The target was an NADPH-dependent FMN reductase-like domain-containing protein, with this sequence: MKVIGIIGSPRKDGNTTYLMKRVLEVLDNNFETEMIFLKELDINPCEGCHSCVNKGNCIIEDDMQLIFEKLKKSSVILLSSPVYMGGTTSRLRIFMERTWHLRKGQLKNKIASYIVVGRRDLGVAVNEIEEYFSRIKALKLSGIIGYGFEKNDINKDHESLNNVARLSNQILNLYKTKNL

The starting antibody Fv, numbered sequentially along its heavy (H:) and light (L:) chains, was: VH: DVQLQESGPSLVKPSQTLSLTCSVTGDSITSGSWSWIRKFPGNRLEYMGYVYSWGSTYYNPSLKSRISITRDTSKNQYYLDLNSVTTEDTATYYCANRASGYWGQGTLVTVSA VL: DIVLTQSPATLSVTPGNSVSLSCRASQSVYIQVHWYQQKSHESPRLLIKAADERLSGIPSRFSGSGSGTDFTLSINSVETEDFGMYFCQQALYLPLTFGGGTKLEIK

The two are predicted to dock like this:
Amino acid sequence: MKVIGIIGSPRKDGNTTYLMKRVLEVLDNNFETEMIFLKELDINPCEGCHSCVNKGNCIIEDDMQLIFEKLKKSSVILLSSPVYMGGTTSRLRIFMERTWHLRKGQLKNKIASYIVVGRRDLGVAVNEIEEYFSRIKALKLSGIIGYGFEKNDINKDHESLNNVARLSNQILNLYKTKNL
Amino acid sequence: DVQLQESGPSLVKPSQTLSLTCSVTGDSITSGSWSWIRKFPGNRLEYMGYVYSWGSTYYNPSLKSRISITRDTSKNQYYLDLNSVTTEDTATYYCANRASGYWGQGTLVTVSA
Amino acid sequence: DIVLTQSPATLSVTPGNSVSLSCRASQSVYIQVHWYQQKSHESPRLLIKAADERLSGIPSRFSGSGSGTDFTLSINSVETEDFGMYFCQQALYLPLTFGGGTKLEIK
């Protein structure tokens, strides 16, 4: 009964990181939660070698190896990113591509959602993440889309709090239904 | 498995700082979230705040300027500091882990001159 | 803050009979209500998470139900060890809040 939140933002105090923390704080009432800040890890791009086809695991020995085990043990996967040049951050892209060997069912039927914040035109980043969720065969939930300019005191923002509550409840309901 | 035990003074004078320690065994405080809760005379319970697995804290707004929750992961302990106490802060104080539903035994703290 | 109103404040029951305890929230908390039991001189014990999820080691005579604003804890065939205080707690909006409690006592 674990929730893993993957933070693609390079900023620990940024808007997307803040919203991820708020979602995990609510989910912590019902799940064991963990937050992974990708900037703090040694993670490298996929090399396209396809060694994982025969070996069943990626051969690149970096901090992604720990993340693979955490993903497999989780019930809920949350991805977050600001919008950089129309898409997700490069770090989140690296995360997604390095999990290609887990597409064969190891992540199937896990609950997945996203938190994406940017100034405007967030659809490409959202679509990128949703395509990833389809590739790993996750149960997708519509996430949180935020339009951010400066750091906000989000605990005063009723719309953001309602979106956190909505997503948290949808995750909990789906989890309970799935385990019936 | 998980055991929590509160420790600290049972009597604190008004305007002083109430400081409590929660010692945790059977699990790491870097996993899950760890809270302070108090029960007033008359059976009213109040979440005071908690520290998350990643180290940040949440404080009840009613206490925000007075409360501090910290941890020492090497000792597997977390702490409550409540500044500028009054007799209204007299309560039984509990530490708790939310995911497991385990609470400590509780410690009565009386604030009086 | 979300207010949880528990009723009745006191519930007297003869062992062997069944009871229901009510918890009403001031606004929807979806299914995110927990139930605690506190016996005399003991710490609170979590019985039910998320409206109806009974924790490991909790007797099957305890069950929870409800969503939105109305929640119920049911105890089938009350046993003598069940007497004490029962609290509901909403687990959705910060600050987390408790109800005022229901005292379950012998009739």

All structures and binding outcomes here were predicted by computer, and none was measured.

The first variant carried H:G32R, in CDR-H1, and was predicted to bind far better than the starting design. Glycine, having no side chain, had only grazed the target's Asp28. Arginine lay against Glu32, on a target strand, and formed a salt bridge with it. Other contacts appeared nearby: H:Ser100 hydrogen-bonded to the same glutamate, H:Ala99 met the target's Phe31, and H:Trp54 reached Thr33. A long, positive side chain probably suited this acidic spot and helped the neighboring loops settle. This became the parent sequence, the best design so far and the basis for further changes.

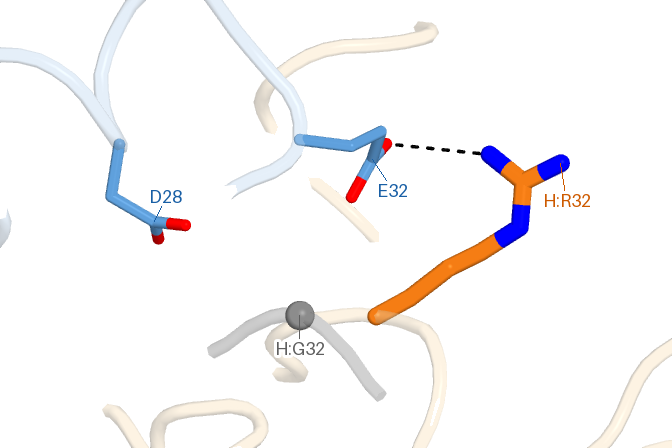
H:G32R beside the target's Asp28 and Glu32, with the old side chain in gray, the new one in orange and target residues in blue. Only one of the repeated predictions is pictured each time, with dashes for its possible hydrogen bonds; a bond that most other predictions lack is treated as absent in the text.

Next came L:L96K, in CDR-L3, which was expected to hurt binding badly. Leucine had rested against the target's Asn29, and lysine kept that contact while adding a hydrogen bond. Locally, that looked like a gain. But the contacts that H:Trp54, H:Ala99 and H:Ser100 had just acquired disappeared. Position 96 usually lies where the two antibody chains meet, so a charge there may have disturbed how they sat on the target. Leucine stayed.

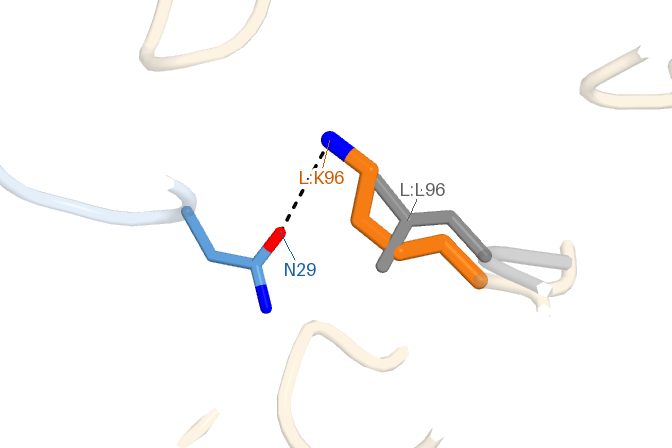
L:L96K with the target's Asn29.

With H:W54F, in CDR-H2, the design was predicted to bind worse. Tryptophan had spread across the target's Leu24, on a helix, and Thr33, Glu34 and Met35, on the strand. Phenylalanine held on to hydrophobic Leu24 and Met35 but lost the others. The smaller ring apparently covered too little of this surface, and the replacement was dropped.

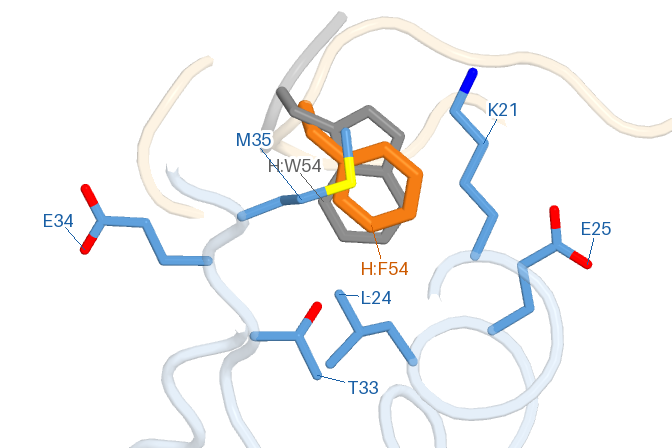
H:W54F among the target's Lys21, Leu24, Glu25, Thr33, Glu34 and Met35.

In the same loop, H:S56D was expected to help. Serine had made only marginal contact with the target's Lys21, whereas aspartate formed a salt bridge with it. That pairing seems to have outweighed both the loss of H:Trp54's contact with Thr33 and the like charge of the target's nearby Glu25. H:Asp56 joined H:Arg32 in the parent sequence.

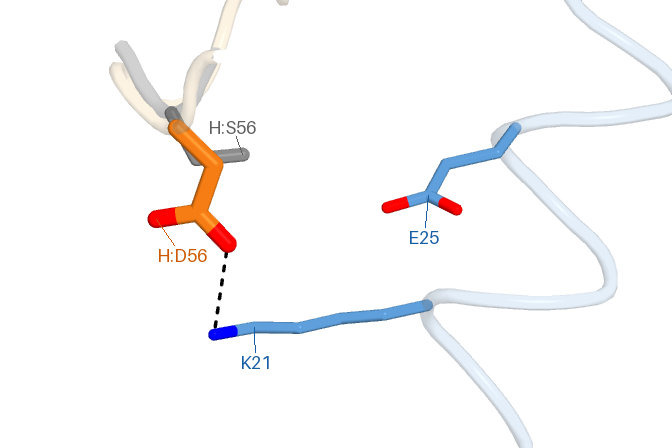
H:S56D with the target's Lys21 and Glu25.

The following variant combined H:S53Q in CDR-H2 with H:S100R in CDR-H3, and it was predicted to bind much worse. Glutamine still hydrogen-bonded to the target's Thr33, where serine had bonded to the backbone. Arginine traded serine's hydrogen bond with Glu32 for salt bridges to Asp28 and Glu32, plus hydrogen bonds to the target backbone. Meanwhile, H:Arg32 no longer lay against Glu32, H:Asn97 lost its hydrogen bond to that residue, and H:Tyr52 came away from Asp28. The new arginine may have crowded an acidic patch that was already well served, although neither replacement was tried alone. Both were discarded.

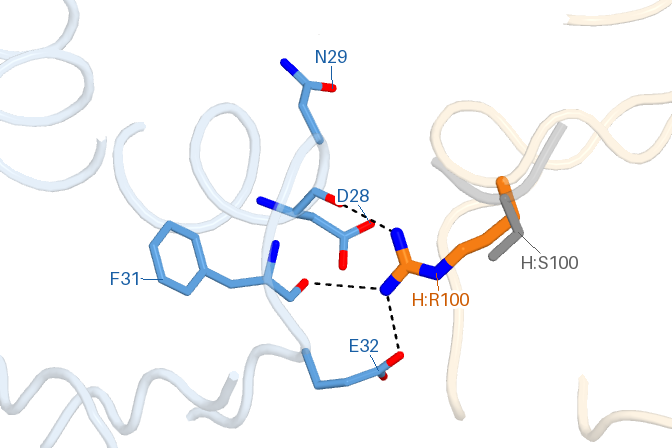
H:S100R with the target's Asp28, Asn29, Phe31 and Glu32, the old binder overlaid on the new pose.

Back in CDR-H2, H:W54L was expected to hurt severely. In the current parent sequence, tryptophan covered the target's Leu24, Glu25 and Met35. With leucine, the complex could not be modelled reliably, so there were no new contacts to interpret. Taken with phenylalanine, this suggested that the site needed a broad aromatic surface and that hydrophobicity alone was insufficient. Tryptophan remained.

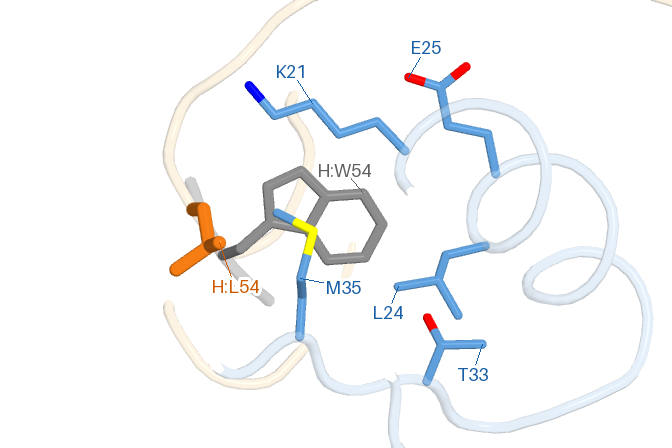
H:W54L with the target's Lys21, Leu24, Glu25, Thr33 and Met35.

On the light chain, L:Y30N in CDR-L1 and L:L92R in CDR-L3 together gave a variant predicted to bind worse. Tyrosine had leaned on Asn169 and leucine on Ala165, both in the target's C-terminal helix. The new asparagine merely brushed Asn173, and the arginine scarcely reached Asn29 and Asn169. L:His34, L:Lys49 and L:Ala50 lost contacts too. The polar pair probably loosened the light chain's fit, but the blame could not be divided, and neither was kept.

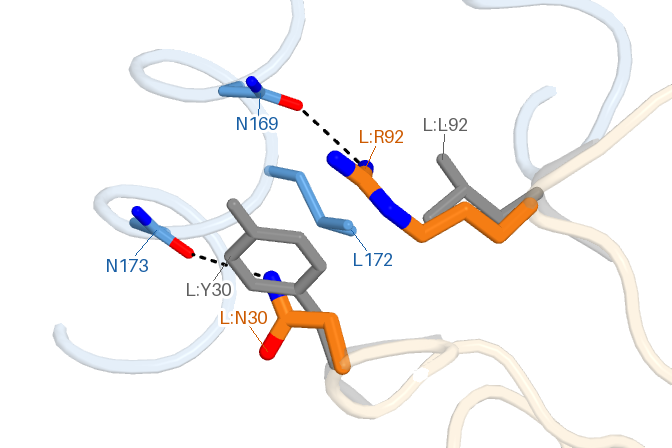
L:Y30N and L:L92R with the target's Asn169, Leu172 and Asn173, the old binder overlaid on the new pose.

For H:A99R, in CDR-H3, the prediction was far worse binding. Alanine had sat against Phe31, in the target's loop between helix and strand. Arginine lay along Asn29 and Asn30 instead. Once again H:Arg32 and H:Asn97 lost contacts with Glu32, and H:Tyr52 with Asp28. The position seemed to lack room for a long, charged side chain, and alanine was retained.

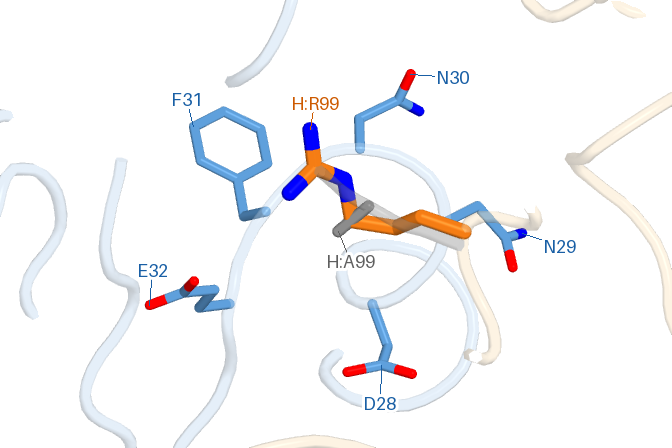
H:A99R with the target's Asp28, Asn29, Asn30, Phe31 and Glu32.

Shortening a CDR-L1 amide with L:Q32N left predicted binding about the same. Glutamine had hydrogen-bonded to the target's Asn30 and touched Leu172. Asparagine kept the bond and added one to Asn169, but gave up Leu172, while L:Leu92 left Ala165. Gains and losses plausibly cancelled, and the parent sequence was unchanged.

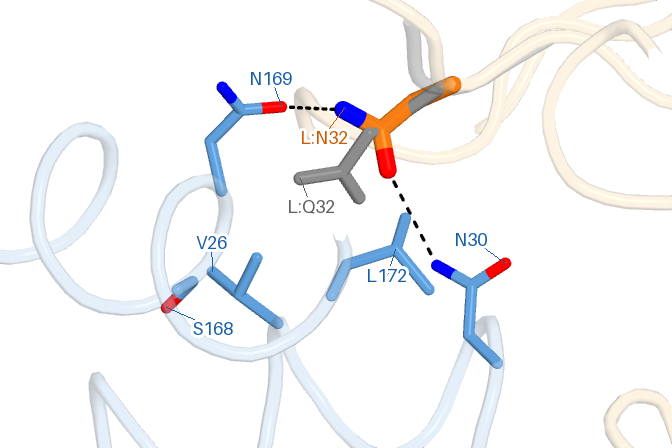
L:Q32N with the target's Val26, Asn30, Ser168, Asn169 and Leu172.

The pairing of H:R98K in CDR-H3 with L:E53M in CDR-L2 was predicted to bind better. Lysine preserved arginine's salt bridge to the target's Asp28 and, though it lost the hydrogen bond to Asn29, fitted against both residues. Glutamate had hardly engaged the target's Met1 and Lys176, while methionine nestled against them. Its flexible, nonpolar side chain could suit both another methionine and the hydrocarbon stem of a lysine. L:Gln32 also gained a hydrogen bond to Ser168. Either replacement, or both, could have accounted for the improvement, and both entered the parent sequence.

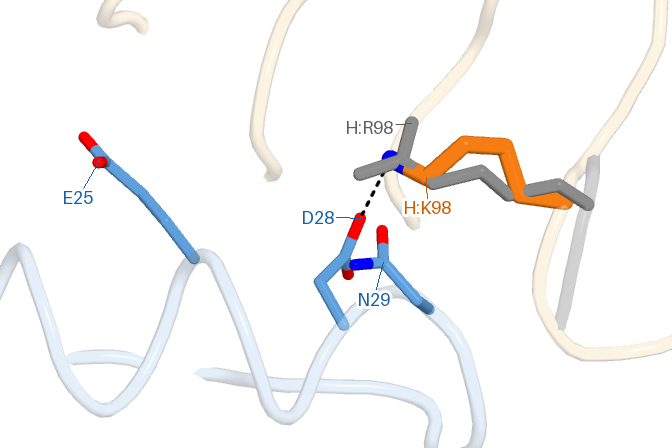
H:R98K with the target's Glu25, Asp28 and Asn29.

Another pair, L:V33L in CDR-L1 and L:L92Q in CDR-L3, was expected to make little difference. Neither valine nor leucine at position 33 made lasting contact with the target. At position 92, glutamine exchanged leucine's contact with Ala165 for a hydrogen bond to Asn169. L:Gln32 also turned to Asn169, leaving Ser168 and Leu172. This looked like an even trade along the helix, and the pair was not adopted.

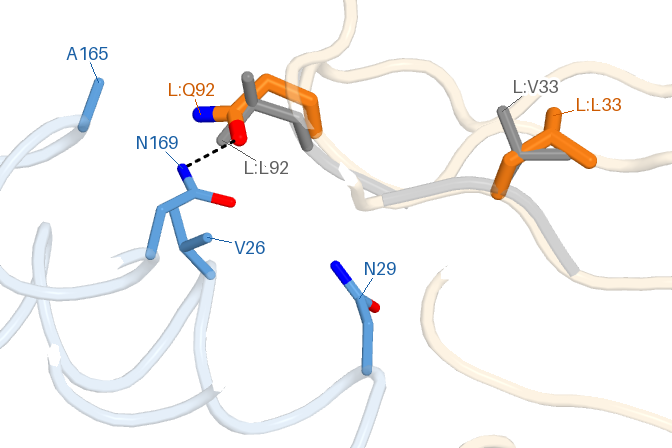
L:V33L and L:L92Q with the target's Val26, Asn29, Ala165 and Asn169.

Predicted binding also held steady with L:Y30L. Leucine lay against the target's Asn169 as tyrosine had, which suggested that this contact did not need an aromatic ring or a hydroxyl. With nothing gained, tyrosine stayed.

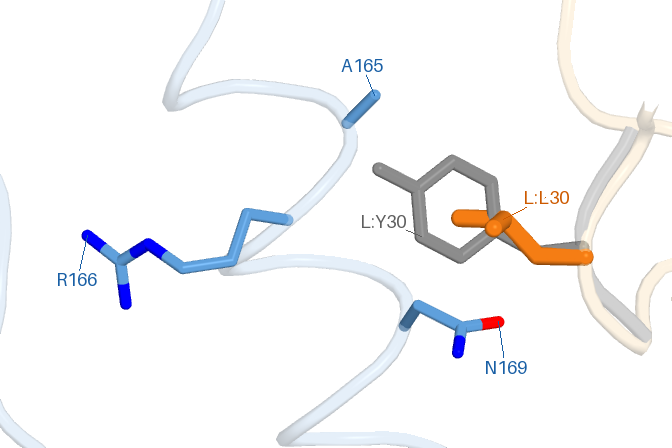
L:Y30L with the target's Ala165, Arg166 and Asn169.

In CDR-L2, L:D52E was expected neither to help nor to hurt appreciably. Both acids formed a salt bridge with the target's Lys176. The longer glutamate also lay against that lysine, but the backbone of L:Ala50 lost its hydrogen bond to it. Either length apparently served, and aspartate was kept.

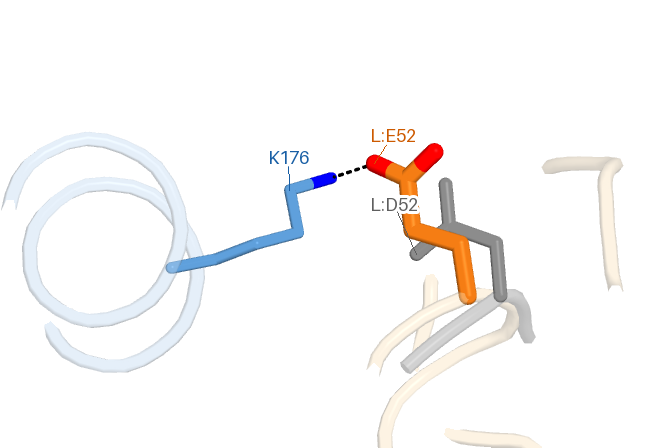
L:D52E with the target's Lys176.

The variant carrying L:A91Y, in CDR-L3, was predicted to bind worse. Alanine had hydrogen-bonded through its backbone to the target's Asn29. Tyrosine lost that bond, pressed against Asn29 and Asn30, and hydrogen-bonded to Asn30. Across the interface, H:Tyr52 left Asp28, H:Asn97 let go of Glu32, and H:Asp27 came close to that like-charged glutamate. The bulky ring may have shifted the whole binder, and it was not carried forward.

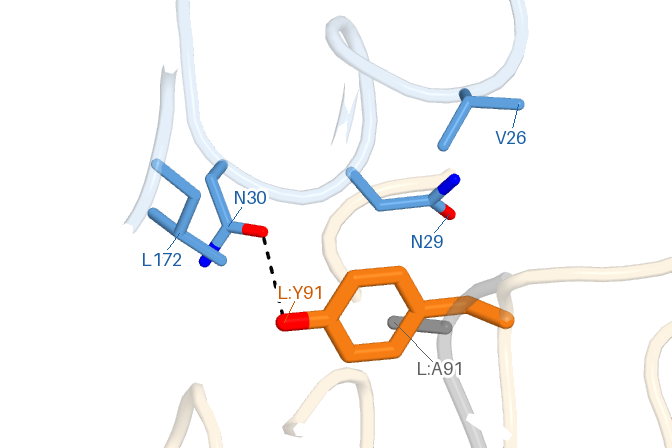
L:A91Y with the target's Val26, Asn29, Asn30 and Leu172.

The best design overall therefore carried H:G32R, H:S56D, H:R98K and L:E53M. It had a confidently modelled interface and was predicted to bind far better than the starting design.

Its sequence was: VH: DVQLQESGPSLVKPSQTLSLTCSVTGDSITSRSWSWIRKFPGNRLEYMGYVYSWGDTYYNPSLKSRISITRDTSKNQYYLDLNSVTTEDTATYYCANKASGYWGQGTLVTVSA VL: DIVLTQSPATLSVTPGNSVSLSCRASQSVYIQVHWYQQKSHESPRLLIKAADMRLSGIPSRFSGSGSGTDFTLSINSVETEDFGMYFCQQALYLPLTFGGGTKLEIK

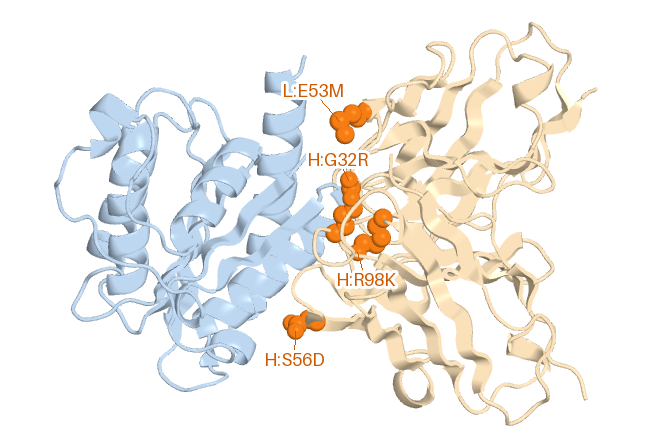
The final complex, with the target in pale blue, the binder in pale orange and the side chains that differ from the start as orange spheres.

So what did this target want from a binder? On the heavy chain, the predictions favored well-placed complementary charges: H:Arg32 for the target's Glu32, H:Asp56 for Lys21, and a positive residue at H:98 for Asp28. They also favored tryptophan's broad ring at H:54, over Leu24 and Met35, and a small residue at H:99, beside Phe31. The best design kept its serines at H:53 and H:100 as compact hydrogen-bonding partners.

On the light chain, the predictions favored small L:Ala91 and uncharged L:Leu96 around the target's Asn29. Contacts along the C-terminal helix were more forgiving, accepting tyrosine or leucine at L:30, either amide at L:32, and either acid at L:52 opposite Lys176. Methionine at L:53 helped in combination with H:Lys98, as far as the models could tell.

What the predictions argued against was shrinking H:Trp54, stripping the light chain's contacts with that helix, and adding bulk or further positive charge around the target's Asp28 to Glu32. Side chains placed there often made attractive new contacts of their own, but those variants lost established ones elsewhere and were predicted to bind worse.